Q: What is the target, and where does the binder sit?

A: It is a Flavobacteriaceae bacterium protein annotated as a glyoxalase, possibly just one domain. The site is largely helical, with some loop residues, and mixes hydrophobic side chains with many positive charges. All structures and binding effects here are predicted; none is measured.

Q: Here is the target sequence: MIDRDERLQRQRPDLPVSKIKDNMSSEEYFQNAVLRPILKFQNDILIEVFKTYIQKRKNVYYTLNTNQKLNYVAHSIQKDIKFRNQLKGMIVGLFSLEEYELYIKNSSALNKRMMNLMIQRIQNQLQLLEGVTSLEQ

And here is the starting minibinder, our first parent sequence: DLLEQIKNMYEELIKKGNEELLEALSRAVRAAAEGESEEAFDALLDVVFGMGDDDDDDADELLAAFVKRFNNPDGPDDEIVSIAREFLQ

Co-folded model of the target and the binder:
């Protein structure tokens, strides 16, 4: 019987070689070995969750210019604590137990890295917010 | 109307005693009155997303009104300056 941690690690994309350096800090290593693979794995649902959030917020996002859209993405995740915690739960829920034990030893710094990675990932994919959701198919 | 929505937001934040969001709203109004549309928008986002779920409708309407005003070349003339004088003094 395959335990939970083995099942989770089988689902992740491989870590890009360019993200691993010999002098990497423990936070930087966790970011590149754990956070980035999970965010890549969760990419489609992350985009759909953000589109649902926009709809809940009366679609104001779609009236914005590009710079305003970038700021909207950043501020929504930085300032809407309930929404940020929803997104964080989507990532933390995919940690192995060993990864969670490492995470809680430095959760303040790693939460900050996680928030910034989510913001950057969505900001690099604004075009996906404009299109038809994959859930309609 | 923008003036009415700004008034309503000030009254709501005063009732809640939320000094951080009151300061952010005041920054947004001041920046808008000074023609600093990017600074006004950023400060307004802090208000809108800091309100939480309970007041999303009012915050979203305020954001929409500000964006309509910023994207309209008629500008934030005496109306926004009057708002700034009323609420920032």
């Amino acid at each position: 019987m395959i335990d939970r941690d083995e099942r989770l690690q089988r689902q992740r994309p491989d870590l890009p070689v360019s993200k691993i350096k010999d002098n990497m800090s423990s936070e930087e290593y966790f970011q590149n070995a754990v956070l980035r693979p999970i965010l890549k794995f969760q990419n489609d649902i992350l985009i759909e969750v953000f589109k649902t959030y926009i709809q809940k917020r009366k679609n104001v996002y779609y009236t914005l210019n590009t710079n305003q859209k970038l700021n909207y993405v950043a501020h929504s995740i930085q300032k809407d604590i309930k929404f940020r915690n929803q997104l964080k739960g989507m990532i933390v829920g995919l940690f192995s137990l060993e990864e969670y034990e490492l995470y809680i030893k430095n959760s303040s710094a790693l939460n900050k890295r996680m928030m910034n990675l989510m913001i950057q990932r969505i900001q690099n994919q604004l075009q996906l917010l404009e299109g038809v959701t994959s859930l309609e198919q | 109307d923008l003036l009415e929505q700004i008034k309503n937001m000030y009254e709501e934040l005063i009732k809640k005693g939320n000094e951080e969001l009151l300061e952010a709203l005041s920054r947004a109004v001041r920046a808008a009155a000074e023609g600093e549309s990017e600074e006004a928008f950023d400060a307004l986002l802090d208000v809108v997303f800091g309100m939480g779920d309970d007041d999303d409708d009012d915050a979203d309407e305020l954001l929409a009104a500000f964006v309509k005003r910023f994207n309209n070349p008629d500008g934030p003339d005496d109306e926004i300056v009057s708002i700034a004088r009323e609420f920032l003094q």

How do they meet?

A: The binder's third helix lays Phe41, Leu45 and Phe49 against the target around Leu64, Tyr72 and His75. Aspartates in its fourth helix face the target's Arg57, Lys58 and Lys82.

Q: The first trial changes the binder's Asp56 to Arg, in the fourth helix. What happens?

A: Predicted binding is stronger. Asp56 rested against the target's Arg57. Arginine does too, despite the like charge, and also forms a salt bridge with the target's Asp80, which may explain the gain. The salt bridge to the target's Lys58 passes from the binder's Asp57 to Glu61. This becomes the parent sequence.

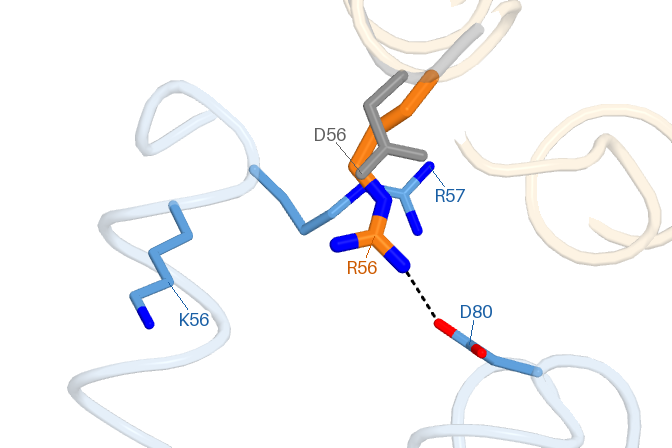
Asp56 to Arg, with the old side chain gray, the new one orange, and target Lys56, Arg57 and Asp80 blue. These views use one predicted model apiece and draw its polar contacts as dashes; some don't hold up in repeat predictions, and the text doesn't count them.

Q: What about the binder's Phe41 to Leu, Val48 to Tyr and Asp57 to Ala together?

A: Computed binding goes down sharply. Leu41 keeps the target's Gln68 but loses Leu64, and Ala57 lets go of Lys58. Tyr48 retains the backbone hydrogen bond to the target's Arg57 and leans on it, while the binder's Leu45 and Phe49 lose contact with Tyr72 and Arg57 respectively. Looser packing may be responsible, but no substitution can be singled out.

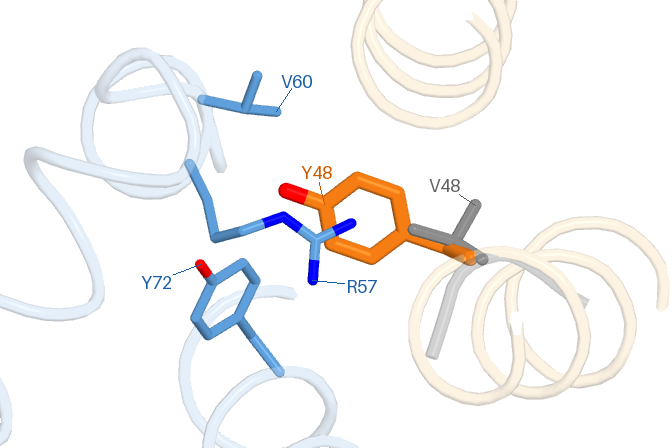
Val48 to Tyr, with target Arg57, Val60 and Tyr72.

Q: And Asp42 to Asn in the binder's third helix, with Asp53 to Glu and Glu61 to Asp in its fourth?

A: This design is predicted to bind better. Asp42 lay against the target's His75, whereas Asn42 hydrogen-bonds to its Asn71, a natural pairing of amides. Asp61 keeps the Lys58 salt bridge, though Glu53 gives up the one to Lys82. The binder's Glu38 gains a hydrogen bond to Asn67, and its Asp46 now touches Lys79. The credit cannot be divided, and all three substitutions enter the parent sequence.

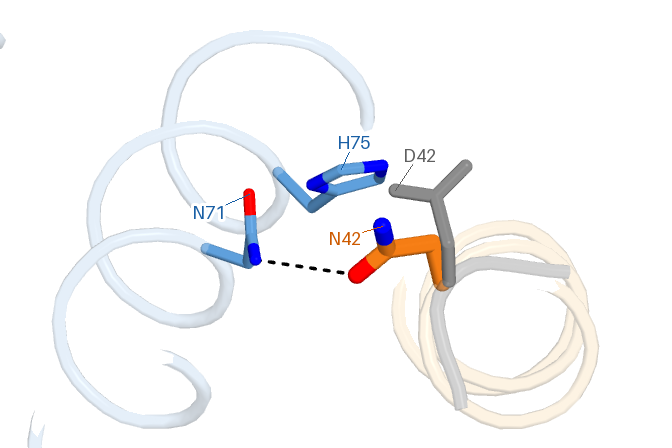
Asp42 to Asn, with target Asn71 and His75.

Q: What does the binder's Asp46 to Asn do?

A: Predicted binding is about the same. Both residues hydrogen-bond to the target's His75 and touch Lys79, so the charge appears dispensable. The parent sequence stays as it is.

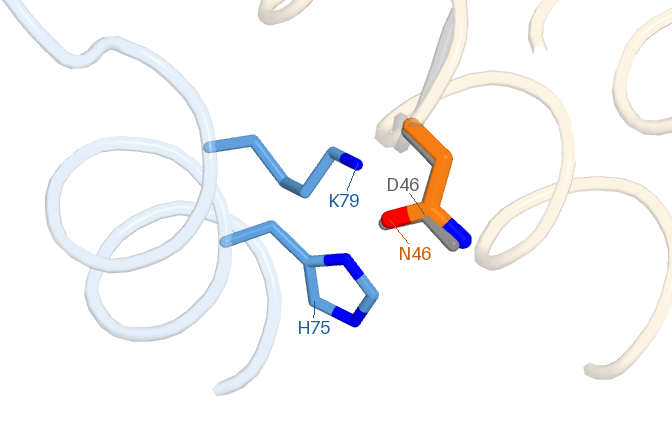
Asp46 to Asn, with target His75 and Lys79.

Q: Next, the binder's Phe49 to Trp, Leu63 to Tyr and Asn71 to Thr?

A: Predicted binding is far weaker. Phe49 nestled among the target's Tyr53, Arg57, Tyr72, His75, Ser76 and Lys79, Leu63 met Val60, and the binder's Asn71 only grazed Thr63 and Gln68. The variant cannot be placed reliably on the target, so its contacts are unknown. Crowding by the larger rings is only a guess.

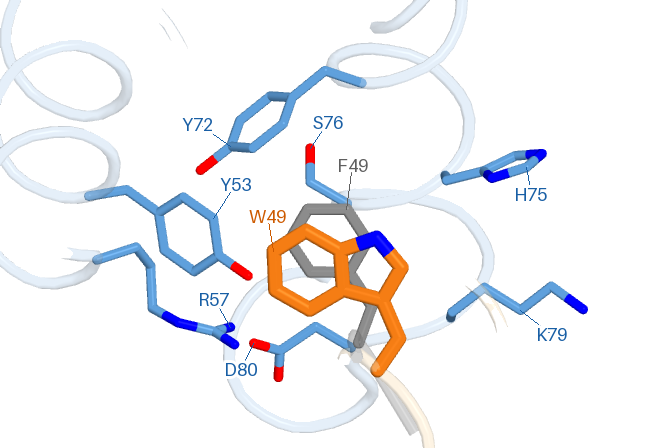
Phe49 to Trp, with target Tyr53, Arg57, Tyr72, His75, Ser76, Lys79 and Asp80.

Q: How does Phe87 to Val fare, in the binder's fifth helix?

A: Computed binding hardly moves. Neither residue has a lasting contact with the target, though the binder's Asp46 slips away from the target's Lys79.

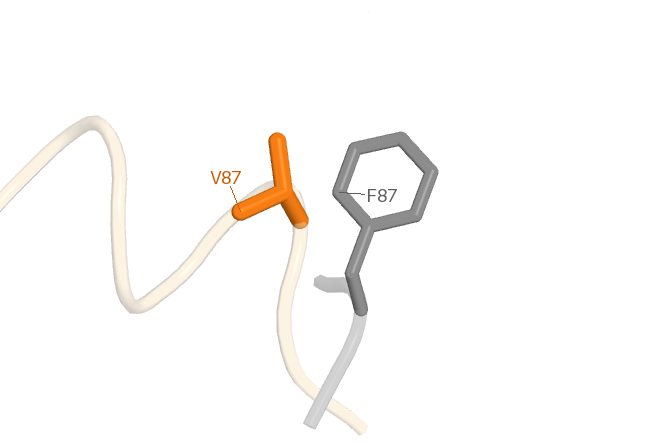
Phe87 to Val, with the old binder laid onto the new pose and no target residue near enough to draw.

Q: And the binder's Phe49 to Met alone?

A: It is predicted to bind about equally well. Methionine loses the target's Tyr53 and Arg57 but keeps Tyr72, His75, Ser76 and Lys79, while the binder's Glu53 settles against Lys82. A flexible hydrophobic chain seems able to replace the ring. The parent sequence keeps Phe49.

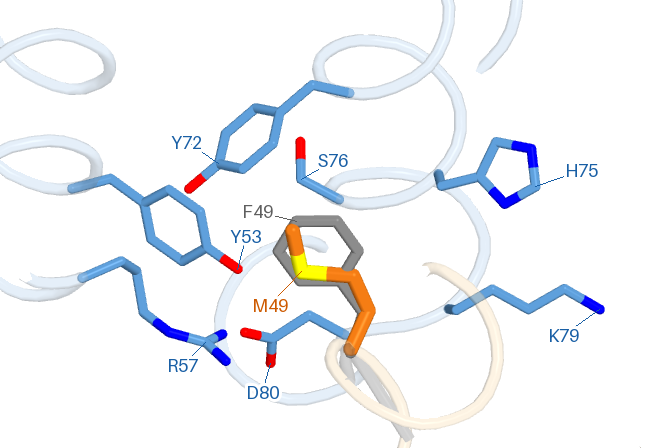
Phe49 to Met, with target Tyr53, Arg57, Tyr72, His75, Ser76, Lys79 and Asp80.

Q: What about Phe70 to His, in the binder's fourth helix?

A: There is no real change in predicted binding. Neither ring engages the target consistently, so the added polarity probably matters little to the interface.

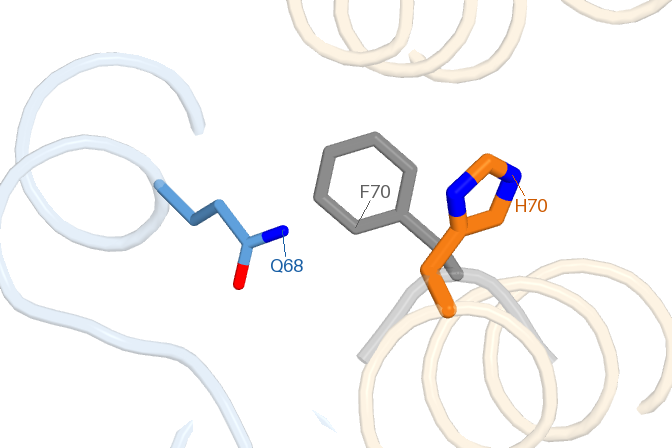
Phe70 to His, with target Gln68.

Q: What comes of the binder's Phe41 to Trp?

A: The design is predicted to bind worse. Tryptophan keeps the target's Leu64 and Gln68 and reaches Asn71, but the hydrogen bonds from the binder's Glu38 to Asn67 and Asn42 to Asn71 disappear. The larger ring seems to displace its polar neighbours.

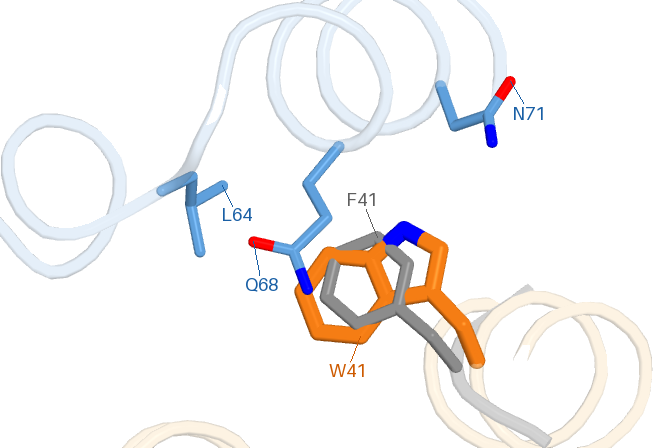
Phe41 to Trp, with target Leu64, Gln68 and Asn71.

Q: And the binder's Asp61 to Ala?

A: Computed binding holds level. Alanine cannot keep the salt bridge to the target's Lys58, but the binder's Asp57 takes it over, which probably compensates.

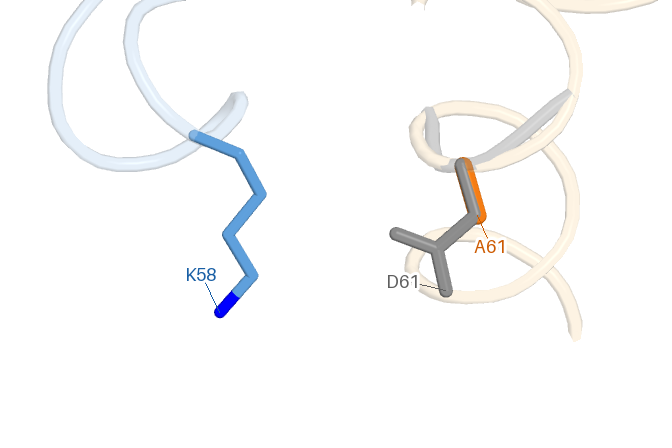
Asp61 to Ala, with target Lys58.

Q: What about Glu38 to Thr, in the binder's third helix?

A: Predicted binding stays much the same. The shorter threonine only brushes the target's Asn67, where glutamate made a hydrogen bond, so that bond alone seems to add little.

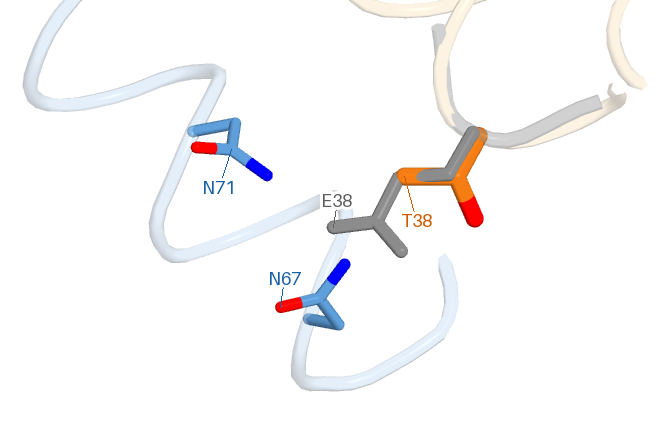
Glu38 to Thr, with target Asn67 and Asn71.

Q: How does the binder take Asp57 to Pro?

A: It is predicted to bind much as before. Aspartate lay against the target's Lys58, which proline scarcely reaches. Proline often disrupts helices, but may be tolerated this early in the fourth helix.

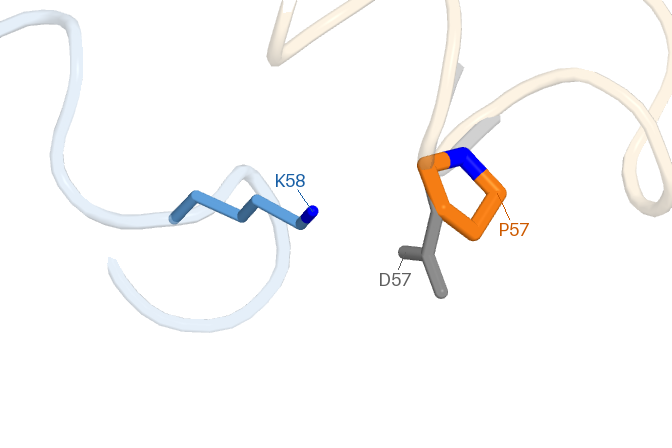
Asp57 to Pro, with target Lys58.

Q: Now Glu36 to Asp in a binder loop, with Asp54 to Glu and Ala64 to Gly in the fourth helix?

A: Computed binding is essentially unchanged. Positions 36 and 54 stay clear of the target, and either residue at 64 only skims its Val60. The binder's Glu53 gains contact with Lys82 as its Asp46 loses Lys79.

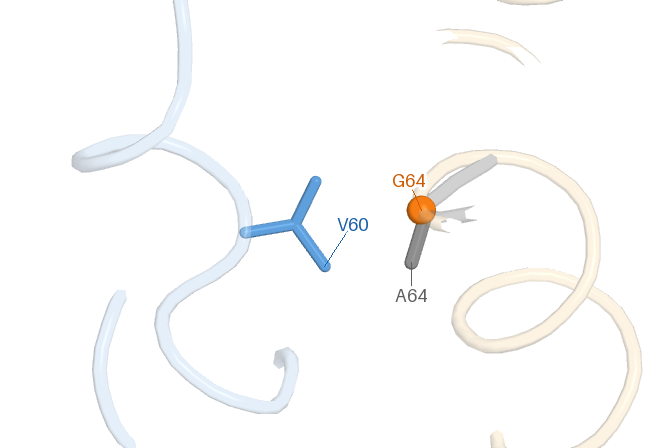
Ala64 to Gly, with target Val60.

Q: And the binder's Glu38 to Asp, Asp46 to Asn and Val67 to Glu?

A: Predicted binding is weaker. Asp38 loses the hydrogen bond to the target's Asn67, and Asn46 keeps His75 but not Lys79. Glu67 still meets the target's Leu64, as valine did, and adds a hydrogen bond to Thr63. Asn46 and the loss of the Asn67 bond were each tolerated earlier, so a charge beside hydrophobic Leu64 is the suspect, though it is not tested alone.

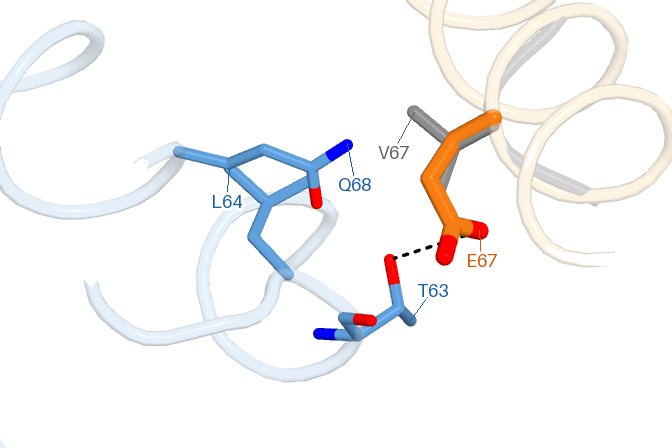
Val67 to Glu, with target Thr63, Leu64 and Gln68.

Q: What does Asp60 to Glu do, in the binder's fourth helix?

A: Computed binding goes down. Glutamate still touches the target's Arg57 and Lys58 and keeps the Arg57 salt bridge. However, the binder's Val48 loses its backbone hydrogen bond to Arg57, and Arg56 its bridge to Asp80. The extra length probably disturbs this network.

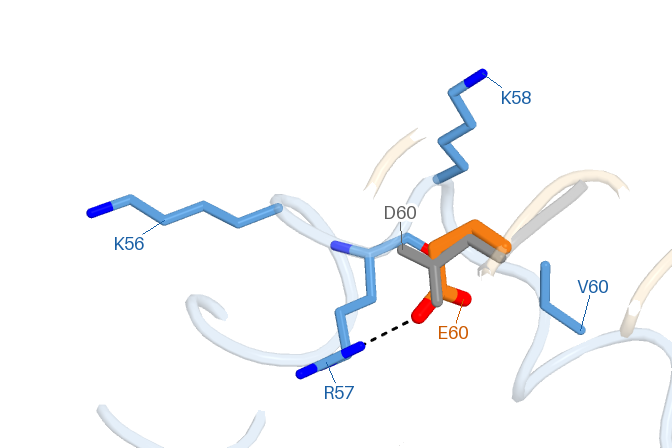
Asp60 to Glu, with target Lys56, Arg57, Lys58 and Val60.

Q: And the binder's Phe70 to Met?

A: Predicted binding is comparable. Phenylalanine had no persistent contact, and methionine just grazes the target's Gln68, apparently too lightly to matter.

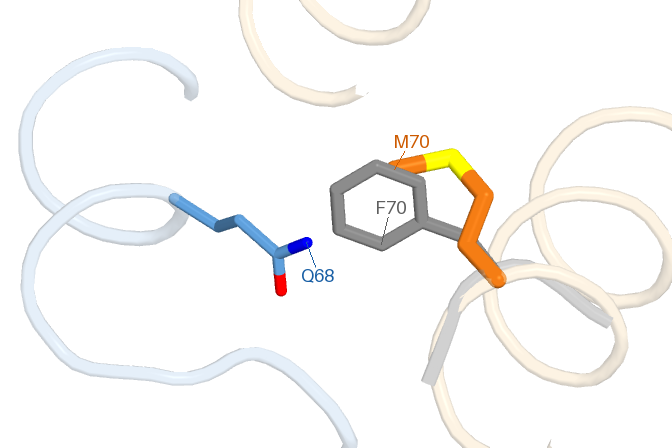
Phe70 to Met, with target Gln68.

Q: What about Glu38 to Tyr, Phe41 to Arg and Asp46 to Thr, all in the binder's third helix?

A: This variant is predicted to bind far worse. Tyr38 loses the target's Asn67, Arg41 keeps Gln68 but leaves Leu64, and Thr46 trades the His75 hydrogen bond for faint contact with His75 and Lys79. The binder's Leu45 also parts from Tyr72, and Asn42 no longer nestles against Asn71. Arginine seems ill-suited to a hydrophobic patch, but any of the three may contribute.

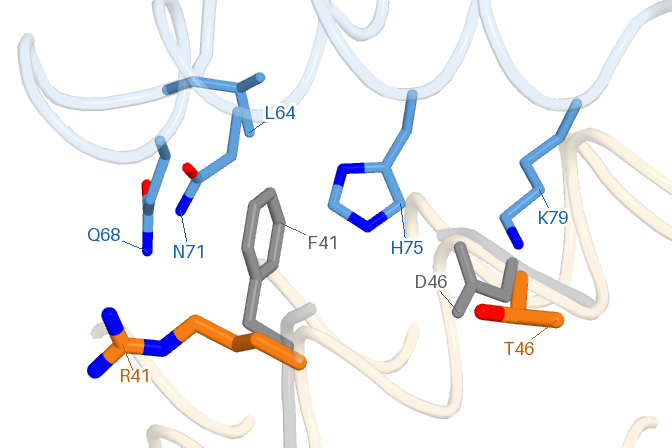
Phe41 to Arg and Asp46 to Thr, with target Leu64, Gln68, Asn71, His75 and Lys79.

Q: And Met51 to Ala, in the loop after the binder's third helix?

A: Computed binding stays about level. Neither side chain holds on to the target, so there is little to lose.

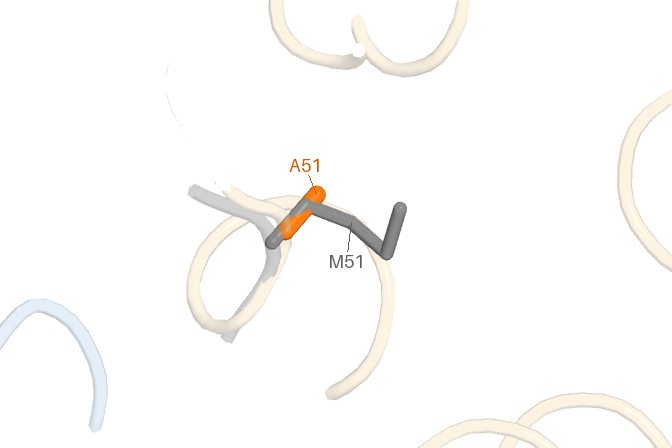
Met51 to Ala, with no target residue near enough to draw.

Q: Which design is best overall?

A: The one from the third trial, carrying Asp42 to Asn, Asp53 to Glu, Asp56 to Arg and Glu61 to Asp. It is predicted to bind far better than the starting design, with a confidently modelled interface.

Its sequence is: DLLEQIKNMYEELIKKGNEELLEALSRAVRAAAEGESEEAFNALLDVVFGMGEDDRDDADDLLAAFVKRFNNPDGPDDEIVSIAREFLQ

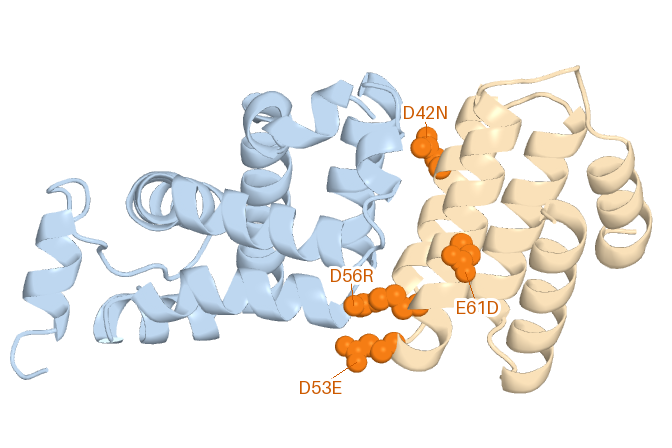
The final complex, with the target pale blue, the binder pale orange, and side chains that differ from the start as orange spheres.

Q: So what does this target want from a binder?

A: The predictions favor a hydrophobic face on the binder: Phe41 and Val67 against the target's Leu64, Leu63 against Val60, and Leu45 with Phe or Met at 49 against Tyr72 and His75. Around it, they favor the binder's Arg56 reaching the target's Asp80, a short Asp60 pairing with Arg57, and an acid at 57 or 61 for Lys58. Asp or Asn at 46 suits the target's His75, and Asn42 appears to suit its Asn71. Binder positions 51, 70 and 87 tolerate the substitutions tried.

The predictions argue against Trp at 41 and Glu at 60. Less certainly, since these come in combinations, they disfavor Leu or Arg at 41, a charge at 67, and bulkier rings at 48, 49 and 63.